Side-chain replacements in a minibinder against a dehydratase domain protein

The target is a polyketide synthase dehydratase domain-containing protein from Xanthomonadales.

Target sequence, which may be one domain of the protein: MQFSIAHDHPSLPGHFPGRPLVPGVVVLDHVLAAIEAAHGPLDGLRLPQVKFARPLLPGQEATVALEQRDAGRWRFHVHHAGGLVASGEVAARAA

Starting minibinder: GKEEMALILIYELFDFLKKAAGGITLRMAQKLFDSFLEIVPEEKRKDLRKEFKKDLKEYKKKLQ

A model of the two together, with the target as the first chain:
């Protein structure tokens, strides 16, 4: 799944004046949306591990890669231009 | 460790809710908070829930 955040996105105010960066929680929102798009609505979502390796800027296209480890467990990687933005693990129960 | 990660992410979520004009749903904000809170020691959870409730209420006003 791919996404980008427009320069006028409502998440950007306050992050940071004069140098807008995509907030980490917005990146995670897209990760969770990608999981639900592929696997249906989930319950009891947990994020046992999250790392942010580099910032994502408005207009930059990011790619979400998901690797299912077992039922209800995924590893995710978010890349921009081949560089790692974020990675981690998601755990959940089927709704 | 994982506790420090969870606290950092919770405080980043609080900062987001205070400053942003939108960009994530109330449902998603709740899911993120609940997920991070499970990692945080029980004795810290009450104060964090209180702050989250306050910040989410203000964020909700911005979405309306």

All structures and binding outcomes here are computer predictions, not measurements.

Round 1: what does E38→D, in the binder's second helix, do? Result: predicted binding stays about the same. Aspartate keeps the negative charge on a side chain one carbon shorter, and it rests against target R46 just as glutamate does. The starting sequence remains the working design, the best so far and the basis for the next round.

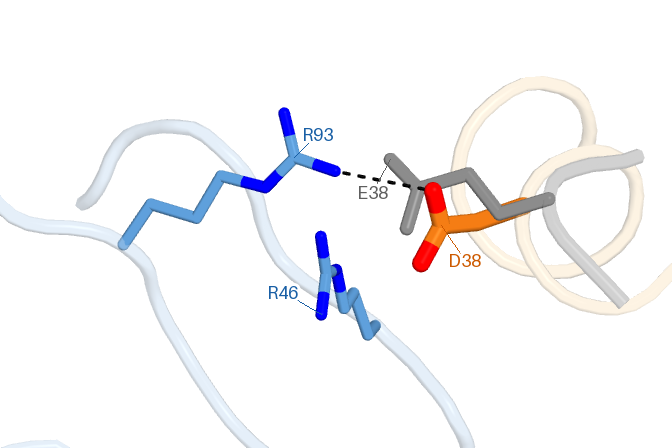
E38→D beside target R46 and R93, with the old side chain in gray, the new one in orange and target residues in blue. Dashes in these pictures mark polar contacts in a single prediction; the description keeps to bonds found in a majority of the models.

Round 2: how does I39→N, one position along, fare? Result: it is predicted to strengthen binding. Isoleucine only grazes target L47 and P48, whereas asparagine hydrogen bonds to the backbone of L47. A polar amide probably suits this accessible stretch of backbone better than a hydrocarbon can. Nearby, binder K31 gains a hydrogen bond to the backbone of target L42, while binder S35 loses one to target L45. N39 joins the working design.

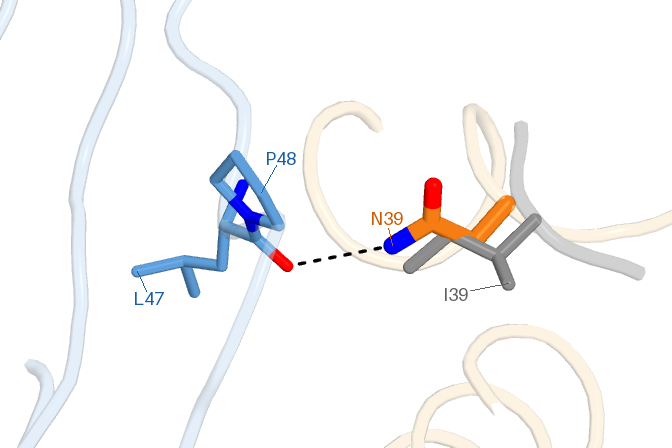
I39→N with target L47 and P48.

Round 3: what happens with M28→N/L32→Y, both in the second helix? Result: this variant is predicted to bind far worse. Binder M28 lies against target D29 and L32, but the shorter asparagine hardly reaches D29. The tyrosine hydrogen bonds to target D29, yet the binder's loop loses contacts with target S11 and V26. Lost methionine packing or added tyrosine bulk could be responsible, and neither replacement is kept.

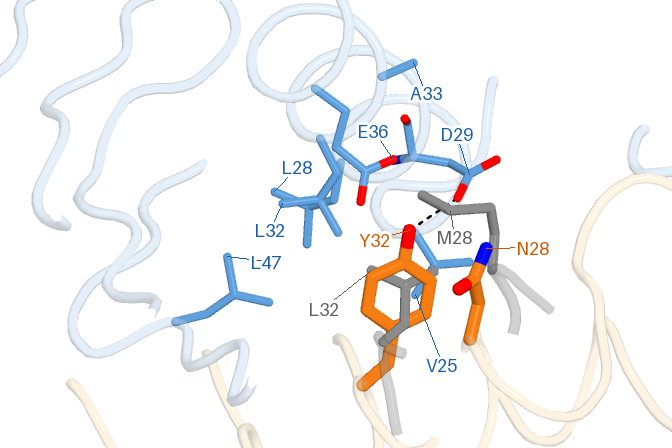
M28→N/L32→Y among target residues including D29, L32 and L47.

Round 4: what about L9→F/L32→V, one replacement in each of the first two helices? Result: the pair is predicted to weaken binding sharply. Binder L9 sits against target L28, V50 and F52, and phenylalanine loses V50. At binder position 32, valine touches target V25 in place of target L32. The salt bridge from binder R27 to target E36 also goes, as does the hydrogen bond from binder K31 to target L42. Both replacements are hydrophobic, so shape is the likelier problem. The leucines stay.

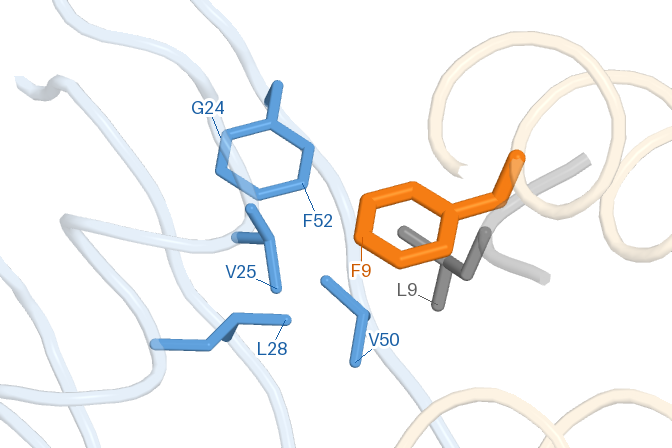
L9→F with target L28, V50 and F52.

Round 5: how does S35→A/E38→D in the second helix compare? Result: it is predicted to bind better. Alanine keeps serine's contacts with target R46 and L47 but not L45, and D38 stays against R46. Over in the first helix, binder E12 gains a hydrogen bond to the backbone of target V25. Alanine favors helices, and the serine makes no hydrogen bond to the target after round 2, so the exchange may steady the helix at little cost. It is never tested alone, however, so the credit belongs to the pair. Both enter the working design.

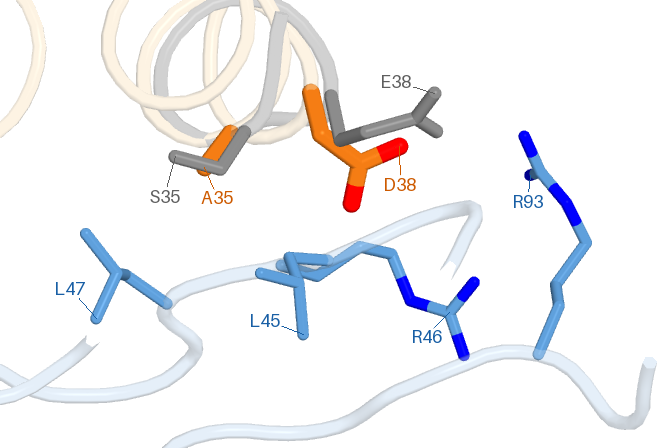
S35→A/E38→D with target L45, R46, L47 and R93.

Round 6: what follows from E12→Y/G23→H, in the first helix and the loop after it? Result: predicted binding is much weaker. Binder E12 hydrogen bonds to the backbone of target G24 and V25, while tyrosine merely brushes V25. Histidine reaches target H9, V26 and H30, hydrogen bonding to H9, where glycine makes only glancing contact. These additions do not rescue the variant, and it is dropped.

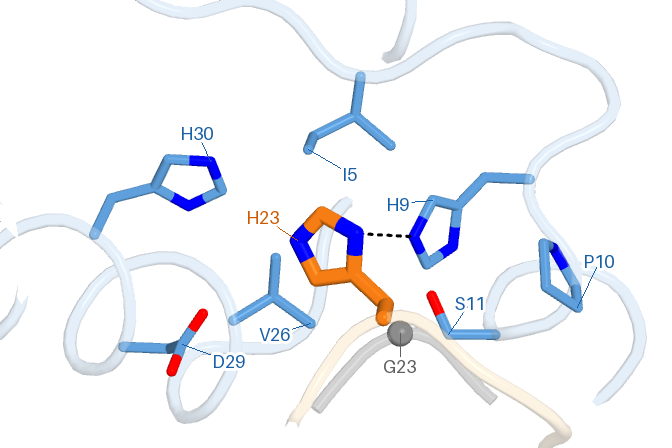
G23→H with target residues including H9, V26 and H30.

Round 7: what does E12→Y/D38→E, which returns position 38 to glutamate, do? Result: it is predicted to weaken binding. Tyrosine again gives up the hydrogen bonds to target G24 and V25, this time skimming F52, and binder E38 makes little contact with target R46. Round 1 suggests position 38 accepts either acid, which points toward the tyrosine. The working design is unchanged.

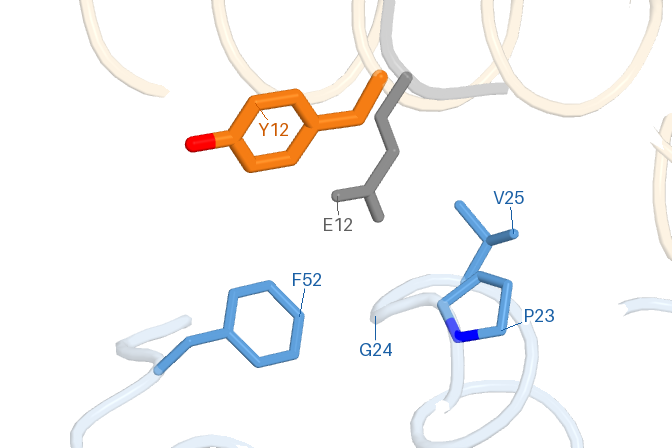
E12→Y with target P23, G24, V25 and F52.

Round 8: what if L9→G removes a side chain from the first helix? Result: the design is predicted to bind worse. Glycine has nothing to lay on the hydrophobic patch of target L28, V50 and F52, and binder E12 loses its hydrogen bonds to the target backbone too. Lost packing and a more flexible helix are both plausible causes. L9 is retained.

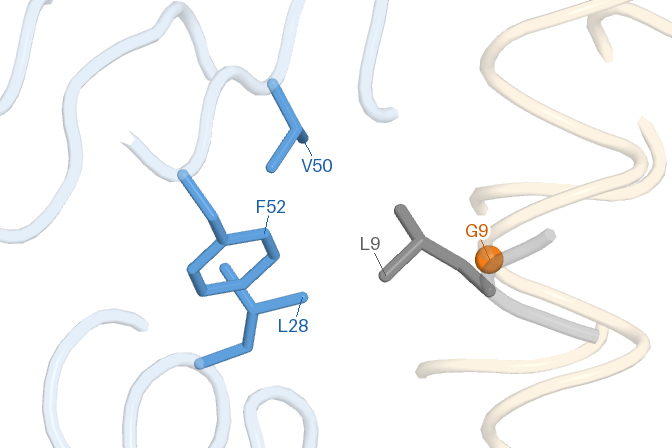
L9→G facing target L28, V50 and F52.

Round 9: how does E12→T fare in the first helix? Result: weaker binding is predicted. Threonine scarcely meets target V25 and makes neither of glutamate's hydrogen bonds. Target G24 and V25 begin a helix, where free backbone NH groups typically welcome a carboxylate. Threonine probably lacks both the reach and the charge, and E12 stays.

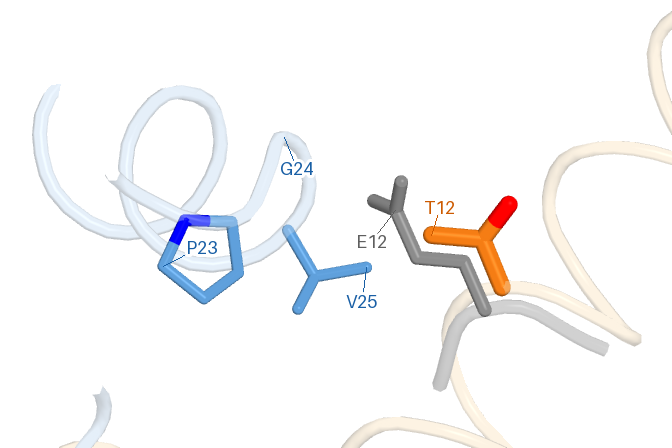
E12→T with target P23, G24 and V25.

Round 10: what is the effect of K31→E/L32→I, neighbors in the second helix? Result: they are predicted to weaken binding greatly. Binder K31 forms a salt bridge with target E36 and a hydrogen bond to the backbone of target L42. Glutamate loses both and may be repelled by E36. Isoleucine, branched closer to the backbone, trades leucine's packing against target L28, D29 and L32 for faint contacts. The two effects cannot be separated, and the pair is discarded.

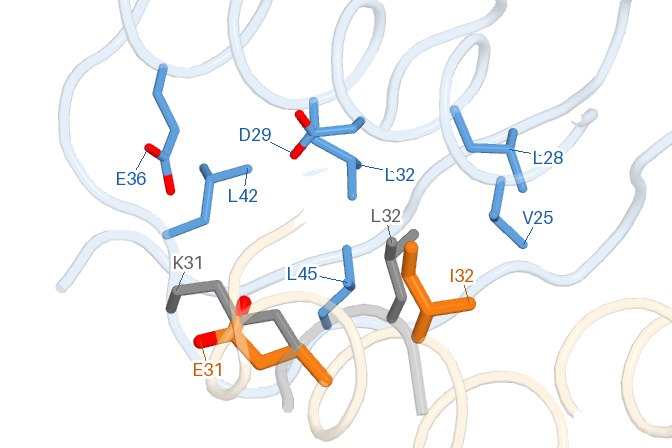
K31→E/L32→I with target residues including L28, D29, L32, E36 and L42.

Round 11: what does K19→S do at the end of the first helix? Result: predicted binding is essentially unchanged. Lysine leans on target G14, while serine only grazes P13, suggesting that the lysine contact contributes little. The working design keeps K19.

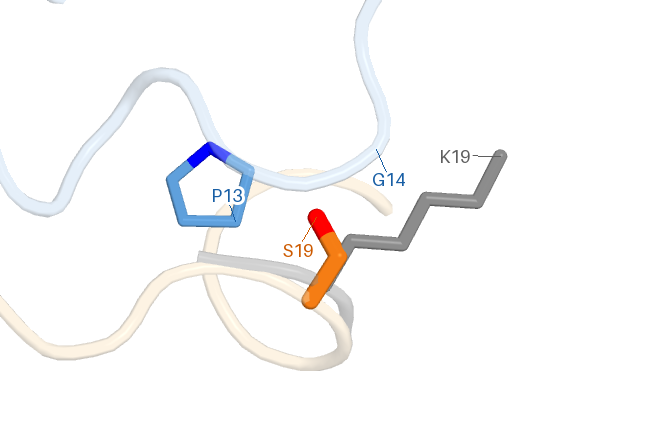
K19→S near target P13 and G14.

Round 12: how does E12→D/K31→I, spanning both interface helices, turn out? Result: it is predicted to bind worse. Aspartate retains the charge but has no stable target contact, apparently falling short of target G24 and V25. Isoleucine settles against target L45 but cannot make lysine's polar links to target E36 and L42. Either loss could matter, and neither replacement is adopted.

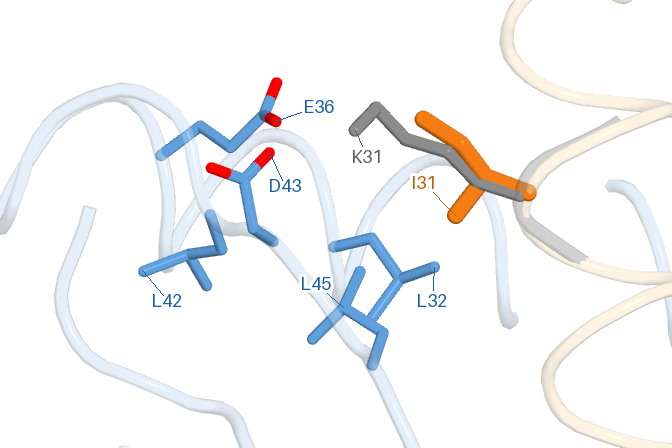
K31→I with target residues including E36, L42 and L45.

Round 13: what comes of L9→F/E12→Y, adding two aromatic rings to the first helix? Result: the combination is predicted to weaken binding. Phenylalanine here covers target L28, V50 and F52, as leucine does, while tyrosine forfeits the hydrogen bonds to target G24 and V25. That loss is the more visible explanation, though phenylalanine's own effect is unknown. Both are set aside.

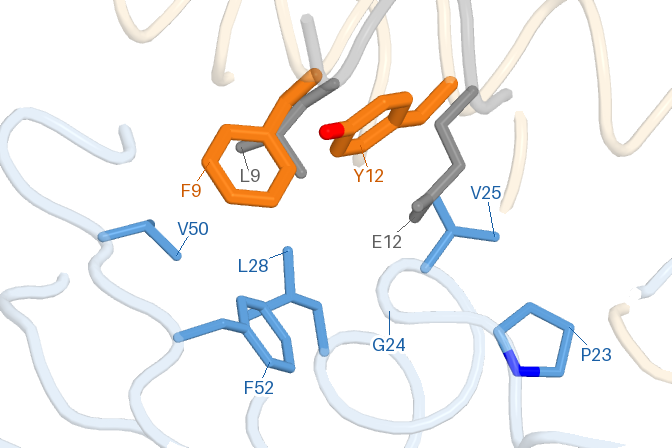
L9→F/E12→Y with target residues including G24, V25, L28, V50 and F52.

Round 14: what does E12→Y do alone? Result: the variant is predicted to bind worse. The ring lies against target F52, and binder D15 picks up a hydrogen bond to target H15, but these apparently do not make up for glutamate's bonds to target G24 and V25. Since this replacement is costly by itself, it probably contributes in rounds 6, 7 and 13. E12 remains.

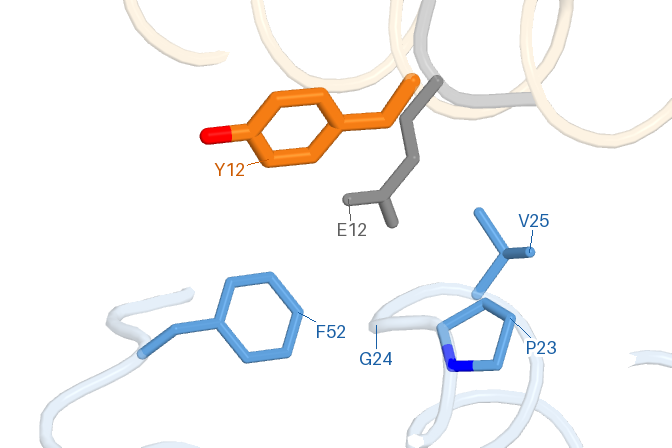
E12→Y beside target P23, G24, V25 and F52.

Round 15: how does K19→N fare at the tip of the first helix? Result: it is predicted to bind about as well as the working design. Asparagine replaces lysine's contact with target G14 with a light touch on P13 and G14. As with serine, loosening this contact seems to matter little. It is not carried forward.

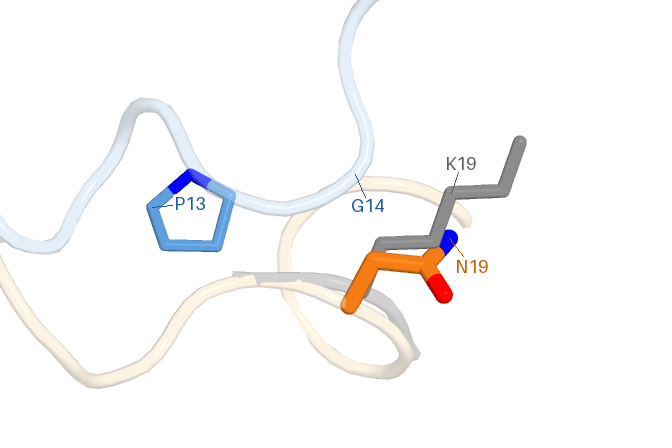
K19→N near target P13 and G14.

Round 16: what about F36→L in the second helix? Result: predicted binding holds roughly level. Phenylalanine spans target V25, L28 and L47, while leucine keeps only L47, and binder K31 adds a contact with target L45. The contacts do not clearly explain why the smaller footprint is tolerated. The working design retains F36.

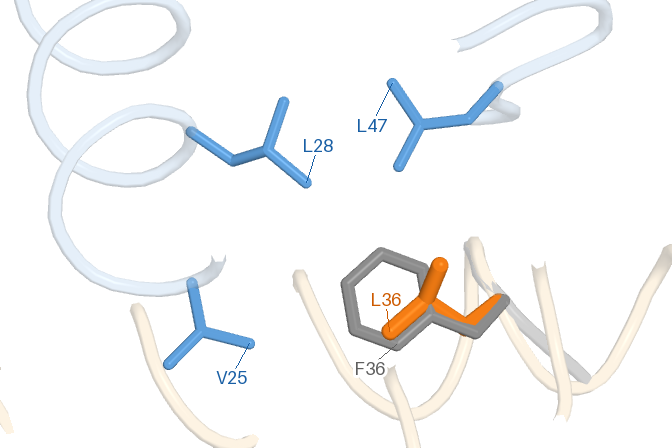
F36→L with target V25, L28 and L47.

Round 17: what happens with G22→W in the binder's loop? Result: it is predicted to weaken binding. The glycine backbone hydrogen bonds to the backbone of target P10 and S11. Tryptophan loses those bonds and only skims target H9, and the salt bridge from binder R27 to target E36 disappears. Glycine probably allows a close approach or a loop shape that a bulky residue cannot, and G22 stays.

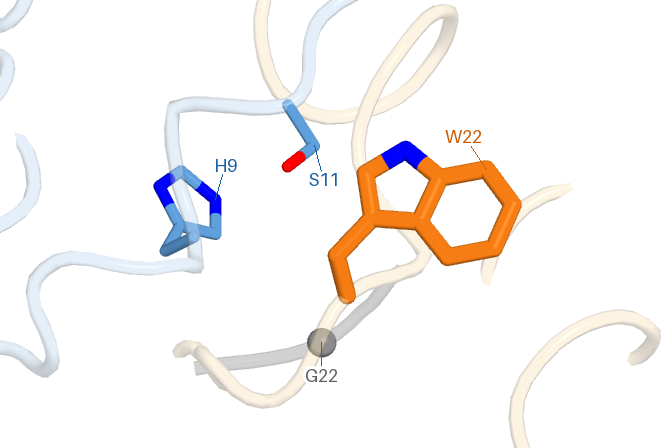
G22→W near target H9 and S11, with the old binder laid onto the new pose.

Round 18: how does K19→N/A21→T, where the first helix meets the loop, compare? Result: little change in binding is predicted. Asparagine again brushes target P13 and G14. Threonine loses alanine's packing against target P10 but preserves the backbone hydrogen bond to it, which may be the more useful interaction. The working design stays as it is.

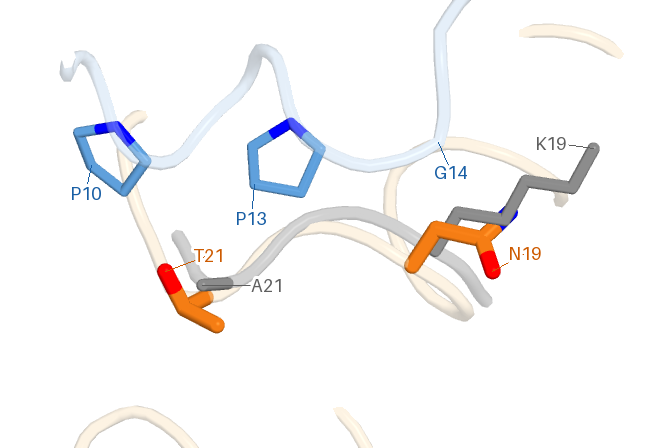
K19→N/A21→T with target P10, P13 and G14.

Round 19: what does the loop replacement A21→T do by itself? Result: predicted binding is about the same. The backbone hydrogen bond to target P10 persists, and threonine's side chain adds another to that residue's backbone in place of alanine's packing. The exchange seems to be an even one, and A21 is kept.

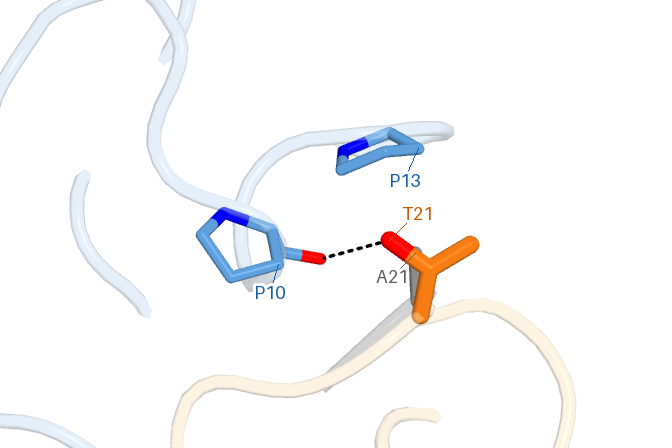
A21→T with target P10 and P13.

The best design overall is the working design from round 5. It carries S35→A/E38→D/I39→N, has a confidently modelled interface, and is predicted to bind far better than the start.

Final sequence: GKEEMALILIYELFDFLKKAAGGITLRMAQKLFDAFLDNVPEEKRKDLRKEFKKDLKEYKKKLQ

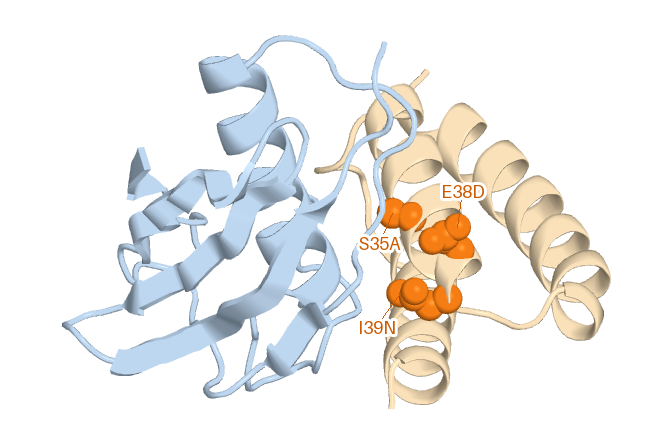
The final complex, with the target in pale blue, the binder in pale orange and side chains that differ from the start as orange spheres.

Against this target, the predictions favor hydrophobic packing flanked by polar groups that reach the target's backbone. In the binder's first helix, that means leucine at 9 over target L28, V50 and F52, and glutamate at 12 for target G24 and V25. In the loop, they favor glycine at 22 against target P10 and S11. Binder F16 and I24 also cover target V25 and V26, though neither is varied.

In the second helix, the predictions favor binder M28 and L32 against target D29 and L32, and lysine at 31 near target E36, although the evidence for these comes from paired replacements. They also favor asparagine at 39 for the backbone of target L47, and alanine at 35 together with aspartate at 38 beside target R46. Binder positions 19, 21 and 36 tolerate the modest replacements tried. The changes to avoid, by these predictions, are stripping the side chain from 9, replacing the glutamate at 12, putting bulk at 22, and the combinations that reshape 32 or remove the positive charge at 31.